# Editing a nanobody against shikimate kinase

One isoleucine of the target, shikimate kinase from Neisseria meningitidis serogroup C, met the starting nanobody in two ways: it lay against side chains of the CDR3 loop, and its backbone formed a hydrogen bond with the backbone of that loop. All structures and binding changes described here were computed, not observed.

Target sequence: MKNFNGKLILIGLMGAGKTTLGRQMAQRLDYRFYDSDHEIAAAAGVPIPTIFEMEGEQGFRSRETAILKKLVILPHIVLSTGGGAVLKEENRALIRKSGTVVYLHAPPETLLERTRCDNSRPLLQVADPLAKLRELYAARDPVYRQTADFTVESANCRETVQTLLKRLSR

Starting nanobody: EVQLVESGGGLVQPGGSLTLSCAASGSTFGIDYMAWYRQAPGKKRELVAGINYEGTTYYMDSVKGRFTISRDNAKNSVYLQMNSLRAEDTAVYYCAAGRYFDTWTRYWGQGTLVTVSS

Co-folded model of the target and the binder:
């Protein structure tokens, strides 16, 4: 396992709590916090669903890679990535060599509970959101595990913060 | 919360023109992107035209040269001038908006019907 170099990168599915955990970890480390999806949308001037409508998935993935390249060179950061960032090999290689990559894991049932009232996610605007989350999980969980330096379970945020702080000090 | 109210829809003959208007009210802080979508019967809602706060525009290919989007930032309003209307432009037109600090959320109006028919 590589030594912690001052860059913490969070991967995982929507609803796992990456942004909440990432903000708290950044506060505890006295680091800057970045959310790559936020940075993509801010640079484009439109919400992410609109990027998909205008440029397709390929256009979004190109913007995602470009933003990741910009963010990973910054010192002393916590970076929350989009759920699909690990789908592109270039992104996996980039984040692995740039910092400590942590998979924030939760089972699909937990992800559903945490996203139940979130009407902003197009993928979950379907008849059976749990089935959709299980599909995404089955496809992506192995990729997250292969990409991450280690996995932590998404529990209450304070407990997860303490677990991460201990792991990073090793 | 953001409320979007469309107006200007109606019945028009092929080749005719209409201007759609949409005004945003309520918690309008940070509204940057505004857009028009449309949904024909049995089809998915599709982006027709968009405009950001600085005036940068987007148009779907089938409406380029016929439709013009514009905005009045002082009034939090967006307009769609539709010229050379065709039967395939018949749809419910929806106003949409997004704030610069919202990564995912878009706000929607109730829609206004445009019917292009002889």
């Amino acid at each position: 396992m590589k030594n912690f170099n001052g860059k913490l990168i969070l991967i995982g599915l929507m609803g796992a709590g990456k942004t909440t955990l990432g903000r708290q970890m950044a506060q505890r480390l006295d680091y800057r916090f970045y959310d790559s999806d936020h940075e993509i949308a801010a640079a484009a001037g439109v919400p992410i669903p609109t990027i998909f409508e205008m440029e397709g998935e390929q256009g979004f993935r190109s913007r995602e890679t470009a933003i990741l390249k910009k963010l990973v060179i910054l010192p002393h950061i916590v970076l929350s990535t989009g759920g699909g960032a690990v789908l592109k090999e270039e992104n996996r290689a980039l984040i692995r060599k740039s910092g400590t990559v942590v998979y924030l894991h939760a089972p699909p049932e937990t992800l559903l509970e945490r996203t139940r009232c979130d009407n902003s996610r197009p993928l979950l605007q379907v008849a059976d959101p749990l089935a959709k989350l299980r599909e995404l999980y089955a496809a992506r969980d192995p990729v997250y595990r292969q990409t991450a330096d280690f996995t932590v379970e998404s529990a209450n945020c304070r407990e997860t913060v303490q677990t991460l702080l201990k792991r990073l000090s090793r | 919360e953001v409320q979007l109210v469309e107006s200007g829809g109606g019945l028009v003959q092929p080749g005719g023109s209409l201007t759609l208007s949409c005004a945003a009210s309520g918690s309008t802080f940070g509204i940057d992107y505004m857009a028009w979508y449309r949904q024909a019967p049995g089809k998915k809602r599709e982006l027709v035209a968009g405009i950001n706060y600085e005036g940068t525009t987007y148009y779907m290919d089938s409406v380029k040269g016929r439709f013009t989007i514009s905005r009045d930032n002082a009034k939090n309003s967006v307009y769609l001038q539709m010229n050379s209307l065709r039967a395939e432009d018949t749809a419910v037109y929806y106003c949409a908006a997004g704030r610069y600090f919202d990564t995912w959320t878009r706000y929607w109006g109730q829609g206004t019907l445009v019917t292009v028919s002889s």

Numbering runs sequentially along each chain and follows no antibody scheme. Residues belong to the nanobody unless assigned to the target.

That isoleucine, target Ile48, lay in a largely helical site. Thr103, Trp104 and Arg106 approached the site from CDR3, Tyr33 from CDR1, Tyr58 from CDR2, and Tyr37 and Leu47 from the framework. In each round a script edited the baseline, meaning the best design so far.

Round 1. Phenylalanine in place of Thr103 sent predicted binding sharply downward. Threonine had rested against target Asp37, His38 and Ile48 and made the backbone hydrogen bond. The variant could not be placed reliably on the target, so its contacts were unknown, but a bulky ring may have kept the two backbones apart.

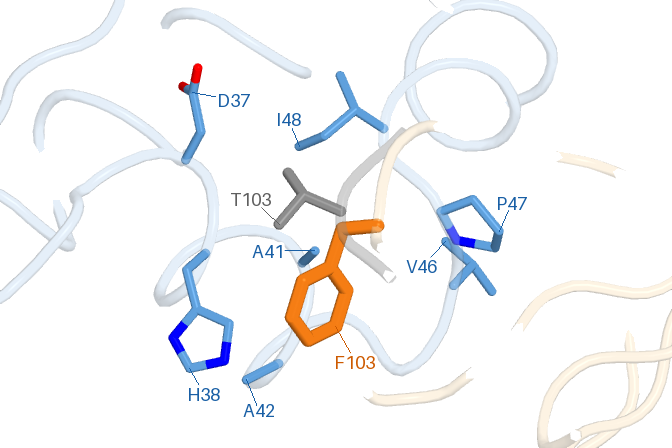
Phenylalanine (orange) in place of Thr103 (gray), with target residues including Asp37, His38 and Ile48 in blue. These views use one predicted model apiece and draw its polar contacts as dashes; the discussion ignores those that don't recur across predictions.

Round 2. Asparagine in place of Asp32, histidine in place of Tyr58, threonine in place of Phe101 and tyrosine in place of Arg106 amounted to a severe predicted impairment. Arg106 had lain against target Pro47 and Pro49 and formed a salt bridge with target Glu53, which a neutral tyrosine could not reproduce. No dependable complex emerged, and the loss could not be assigned to one edit.

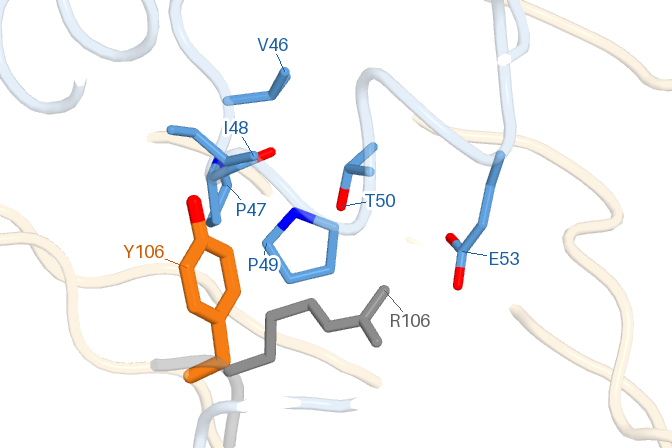
Tyrosine in place of Arg106, with target Pro47, Pro49 and Glu53.

Round 3. A variant with histidine in place of Tyr58, phenylalanine in place of Gly98, arginine in place of Tyr100 and glutamine in place of Arg106 was predicted to bind far worse than the baseline. In CDR3, Gly98 had only grazed target Pro47, and Tyr100 had no lasting contact. The new arrangement was uncertain, although a ring where glycine had no side chain might have crowded the loop.

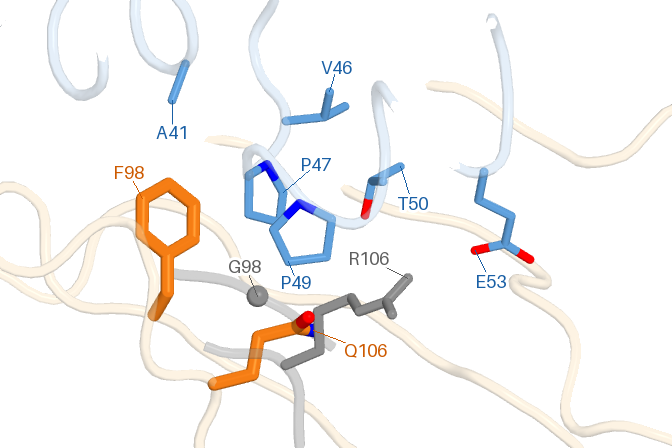
Glutamine in place of Arg106 and phenylalanine in place of Gly98, with target Pro47, Pro49 and Glu53.

Round 4. Tryptophan in place of Tyr33, phenylalanine in place of Thr103 and asparagine in place of Arg106 rendered the nanobody a much weaker binder in the model. Tyr33 had covered target Val46, Pro47 and Thr50. No trustworthy contacts replaced these, and the set included the phenylalanine that had been damaging by itself, so it revealed little about the other edits.

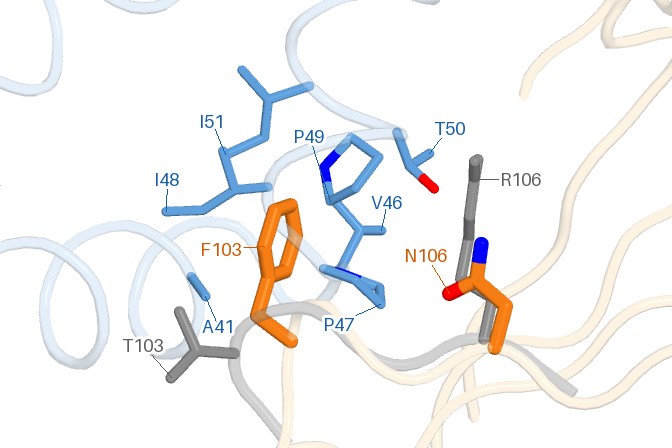
Phenylalanine in place of Thr103 and asparagine in place of Arg106, with target Pro47, Ile48 and Pro49.

Round 5. With threonine in place of Tyr58, tyrosine in place of both Phe101 and Asp102, and phenylalanine in place of Arg106, computed binding fell steeply. Tyr58 had leaned on target Met54, while Phe101 and Asp102 had merely brushed target His38 and Pro47, respectively. Aromatic rings can bury much surface when they fit, but this combination found no clear seat on the target.

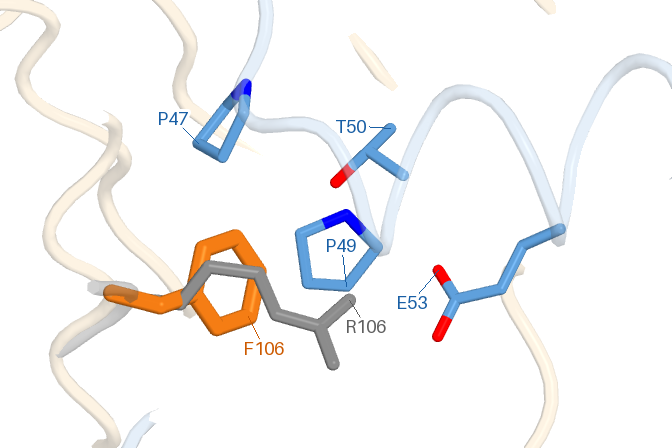
Phenylalanine in place of Arg106, with target Pro47, Pro49, Thr50 and Glu53.

Round 6. Phenylalanine in place of Tyr33, isoleucine in place of both Tyr58 and Phe101, and proline in place of Gly98 brought a large expected impairment. The binding geometry was unresolved. The ring beside target Thr50 had lost its hydroxyl, and proline restricted a backbone that glycine had left flexible near target Pro47. Either change, or the isoleucines, could have contributed.

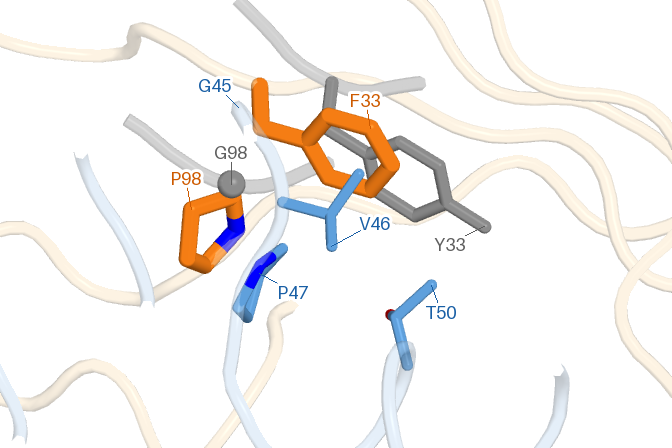
Phenylalanine in place of Tyr33 and proline in place of Gly98, with target Val46, Pro47 and Thr50.

Round 7. The variant carrying serine in place of Tyr33, isoleucine in place of Tyr58 and asparagine in place of Arg106 was judged far worse in predicted binding. Each edit shortened a side chain that had touched the target, along the stretch from its Val46 to its Met54. Lost packing was a plausible cause, though there was no reliable structure to confirm it.

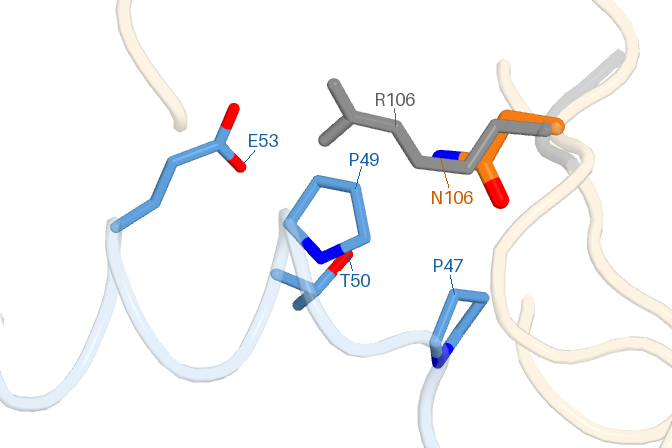
Asparagine in place of Arg106, with target Pro47, Pro49, Thr50 and Glu53.

Round 8. Valine in place of Tyr33, histidine in place of Tyr58, glutamate in place of Asp102 and phenylalanine in place of Arg106 made modelled binding much weaker. Aromatic rings often lie well against proline, and valine may have covered target Pro47 less effectively than tyrosine had. With the variant's placement in doubt, this remained one possibility among several. The starting design was still the baseline.

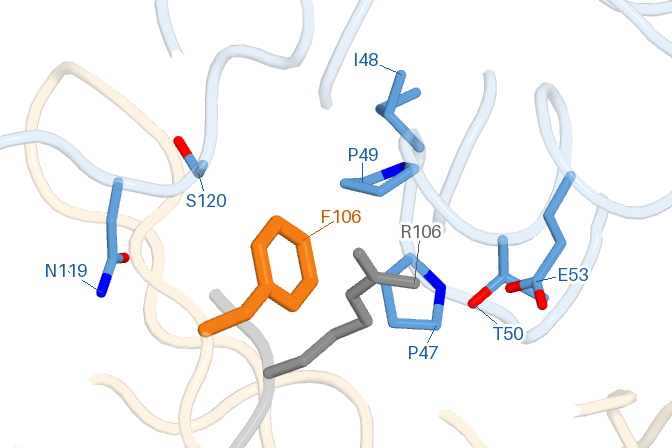
Phenylalanine in place of Arg106, with target Pro49, Glu53 and Ser120.

Round 9. Phenylalanine in place of Gly98, leucine in place of Thr103 and glycine in place of Trp104 drove predicted binding far downward. Trp104 had spread across target Asp37, Ile48, Pro49 and Arg121. The edits removed that broad ring system and added bulk where small residues had sat, perhaps spoiling the shape of CDR3. No convincing complex formed in the model.

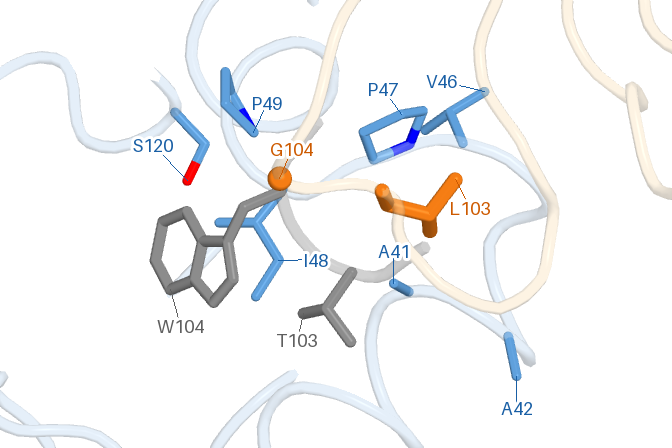
Leucine in place of Thr103 and glycine in place of Trp104, with target Ala41, Ile48 and Pro49.

Round 10. Valine in place of Thr103 was a predicted improvement. Valine kept the contacts with target Asp37, His38 and Ile48, preserved the backbone hydrogen bond, and also reached target Ala41. Next door, Trp104 gained a hydrogen bond to target Asp37. Valine has nearly the shape of threonine, with a methyl group for the hydroxyl, which probably suited the nonpolar alanine and isoleucine better. This variant became the baseline.

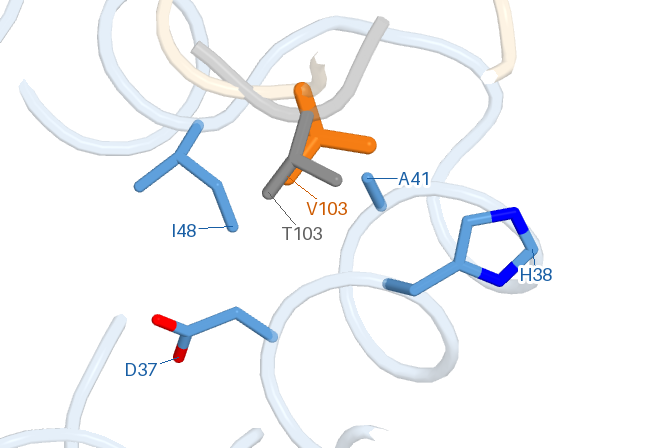
Valine in place of Thr103, with target Asp37, His38, Ala41 and Ile48.

Round 11. A variant with histidine in place of Tyr58, asparagine in place of Gly98 and tyrosine in place of Phe101 was predicted to bind better than the baseline. His58 retained target Met54 and added target Val46, Asn98 settled against target Pro47, and Tyr101 made no consistent contact. Meanwhile Arg106 lost its contact with target Pro47 and a hydrogen bond to target Thr50. Fuller coverage of the target loop may have outweighed those losses, although no edit was isolated. All three were carried forward.

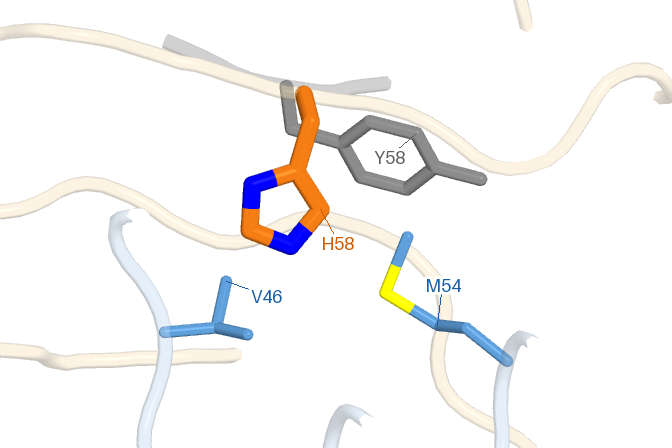
Histidine in place of Tyr58, with target Val46 and Met54.

Round 12. Asparagine in place of Asp32, lysine in place of Tyr100, serine in place of Thr105 and alanine in place of Arg106 rendered the nanobody a stronger predicted binder. Asn32 and Lys100 had no stable contacts, and Ser105 and Ala106 only skimmed target Ser120. Target Glu53 lost both its salt bridge and its hydrogen bond with Tyr37, but gained a backbone hydrogen bond with Leu47. Tyr33 gained packing and a hydrogen bond at target Thr50. The salt bridge was thus dispensable in this setting, perhaps because the interface resettled. All four edits entered the baseline.

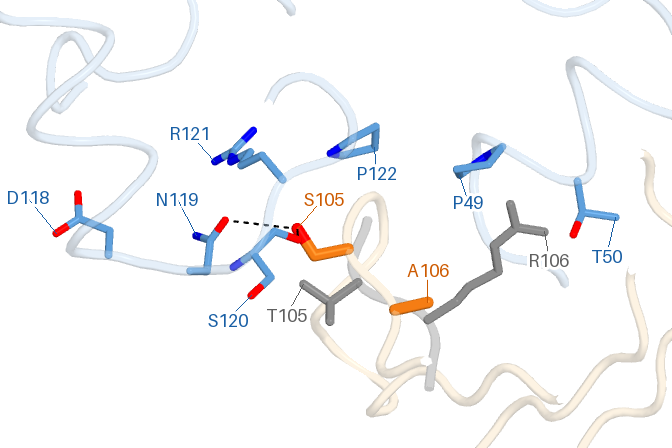
Alanine in place of Arg106 and serine in place of Thr105, with target Pro49, Thr50 and Ser120.

Round 13. With glutamine in place of each of Asn52, Tyr101 and Ala106, expected binding dropped sharply. In the baseline, Tyr101 had come to rest on target His38, while Asn52 in CDR2 lightly touched target Gly45 and Ala106 bordered target Ser120. The variant had no well-defined position, so loss of the ring could not be distinguished from crowding by the longer side chains.

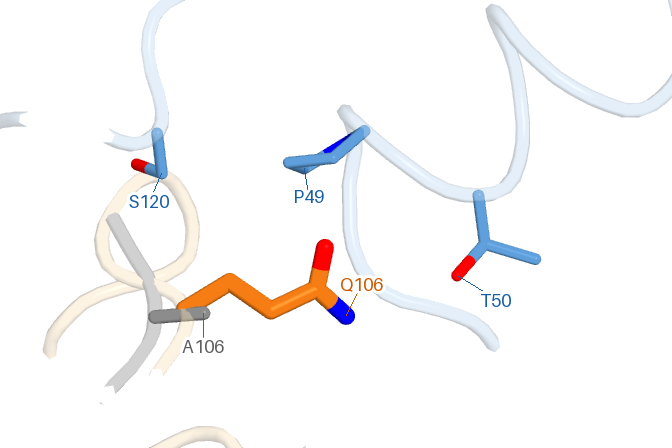
Glutamine in place of Ala106, with target Pro49, Thr50 and Ser120.

Round 14. Methionine in place of Trp104 caused a major predicted impairment. Tryptophan had contacted target Asp37, Ile48, Pro49 and Pro122 and formed a hydrogen bond with the aspartate. Methionine is also hydrophobic, but it offers neither a broad, rigid face nor a side-chain hydrogen-bond donor, which probably explained why no reliable fit was found.

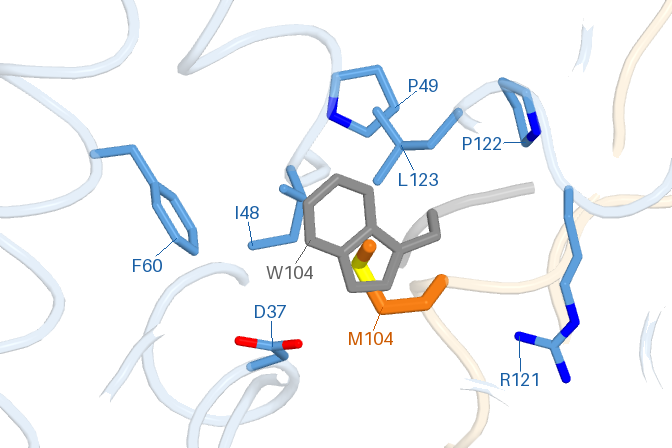
Methionine in place of Trp104, with target Asp37, Ile48, Pro49 and Pro122.

Round 15. The variant with threonine in place of Val103, a return to the starting residue, was judged far worse in computed binding. Valine's contacts with target Asp37, His38, Ala41 and Ile48 gave way to an uncertain placement. This supported the inference that the spot preferred a methyl group to a hydroxyl, although the contacts did not explain why the starting design had tolerated threonine better.

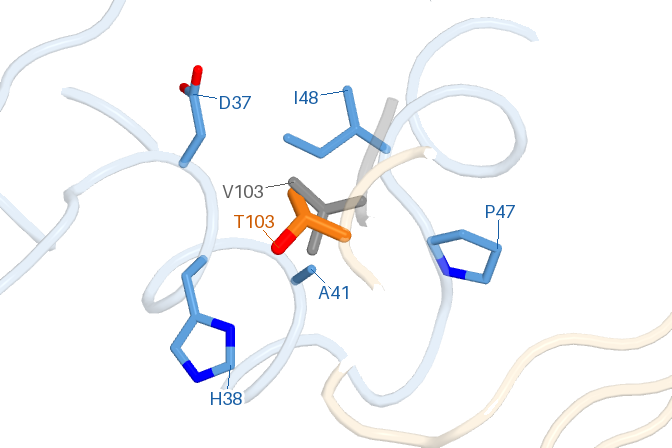
Threonine in place of Val103, with target Asp37, His38, Ala41 and Ile48.

Round 16. Tyrosine in place of His58, threonine in place of Tyr101 and glycine in place of Val103 left the nanobody with far lower predicted affinity. Tyr101 and Val103 had both touched target His38, and shrinking them presumably uncovered that part of the helix. The complex could not be modelled with confidence, and the share of each edit stayed unknown.

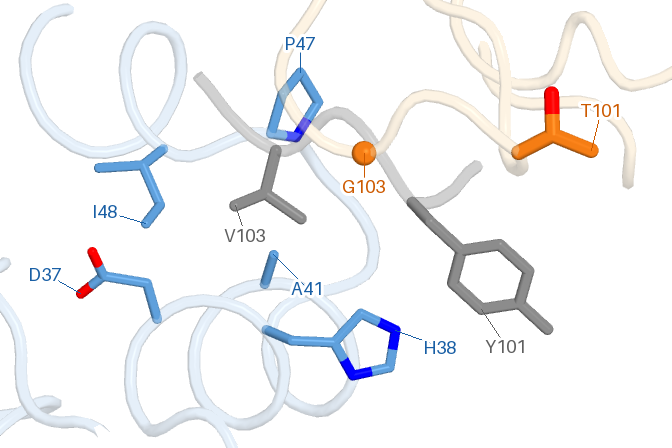
Glycine in place of Val103 and threonine in place of Tyr101, with target His38, Ala41 and Ile48.

Round 17. Serine in place of His58 moved predicted binding steeply downward. The histidine ring had spanned target Val46, Thr50 and Met54, whereas the variant had no dependable binding position. Serine can also form hydrogen bonds, but it was probably too short to cover this largely nonpolar patch.

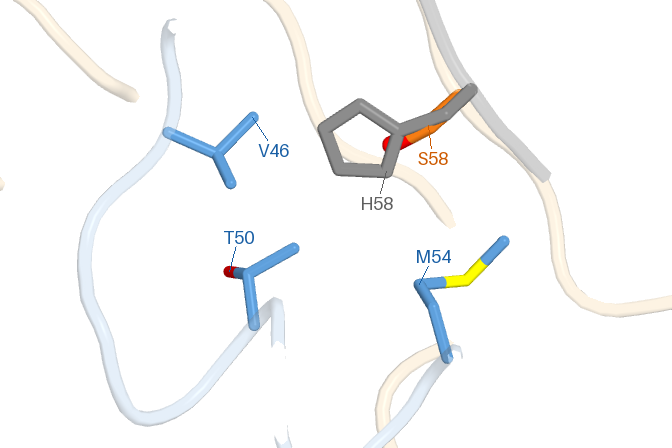
Serine in place of His58, with target Val46, Thr50 and Met54.

Round 18. Arginine in place of Tyr101 produced a large impairment in modelled binding. Where tyrosine had lain against target His38, arginine made a backbone hydrogen bond to it, but also brought a positive charge close to target Arg23. The nanobody shifted: Tyr37 left target Glu53, and Leu47 lost both its hydrogen bond to that residue and its contact with target Met54. Repulsion at CDR3 may therefore have disturbed the framework contacts as well. The baseline was retained.

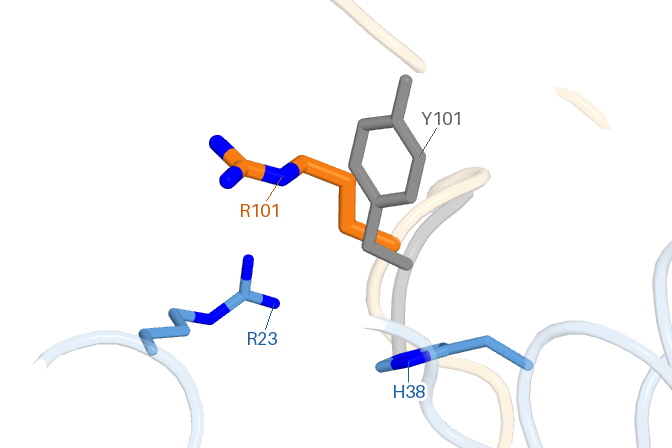
Arginine in place of Tyr101, with target Arg23 and His38.

The best design overall came from round 12. It differed from the start by Asn32, His58, Asn98, Lys100, Tyr101, Val103, Ser105 and Ala106. It was predicted to bind far better than the starting nanobody, with moderate confidence in the modelled interface.

Final nanobody: EVQLVESGGGLVQPGGSLTLSCAASGSTFGINYMAWYRQAPGKKRELVAGINYEGTTHYMDSVKGRFTISRDNAKNSVYLQMNSLRAEDTAVYYCAANRKYDVWSAYWGQGTLVTVSS

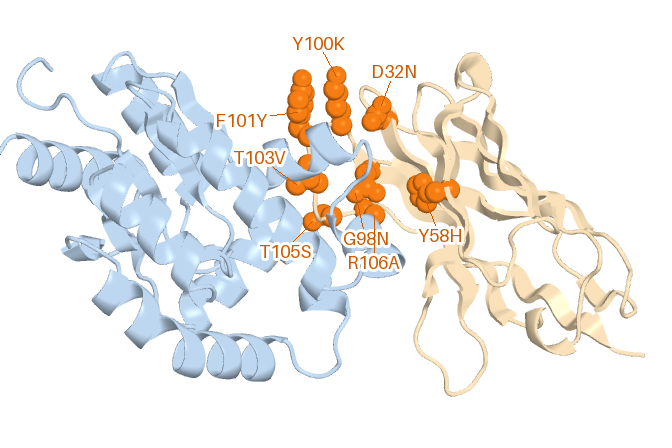
The final complex, with the target in pale blue, the nanobody in pale orange and side chains that differ from the start as orange spheres.

Above all, the predictions favored a pair of CDR3 residues against target Ile48. Position 103 did best with small, branched, nonpolar valine, which reached target Ala41 while keeping the backbone hydrogen bond. Position 104 called for tryptophan, whose broad face met target Pro49 and Pro122 and which could hydrogen-bond to target Asp37.

Around this pair, the predictions favored rings: tyrosine at 33 over target Val46, Pro47 and Thr50, histidine at 58 over target Val46, Thr50 and Met54, and a neutral tyrosine at 101 beside target His38. Asn98 added contact with target Pro47, although its benefit was never tested alone. Framework Tyr37 and Leu47, which were never edited, held the region of target Glu53 and Met54. Alanine sufficed at 106 alongside its companion edits, so a salt bridge there was not required.

The predictions disfavored a bulky ring or a return to the hydroxyl at 103, a flexible methionine at 104, a short serine at 58, and a positive charge at 101 near target Arg23.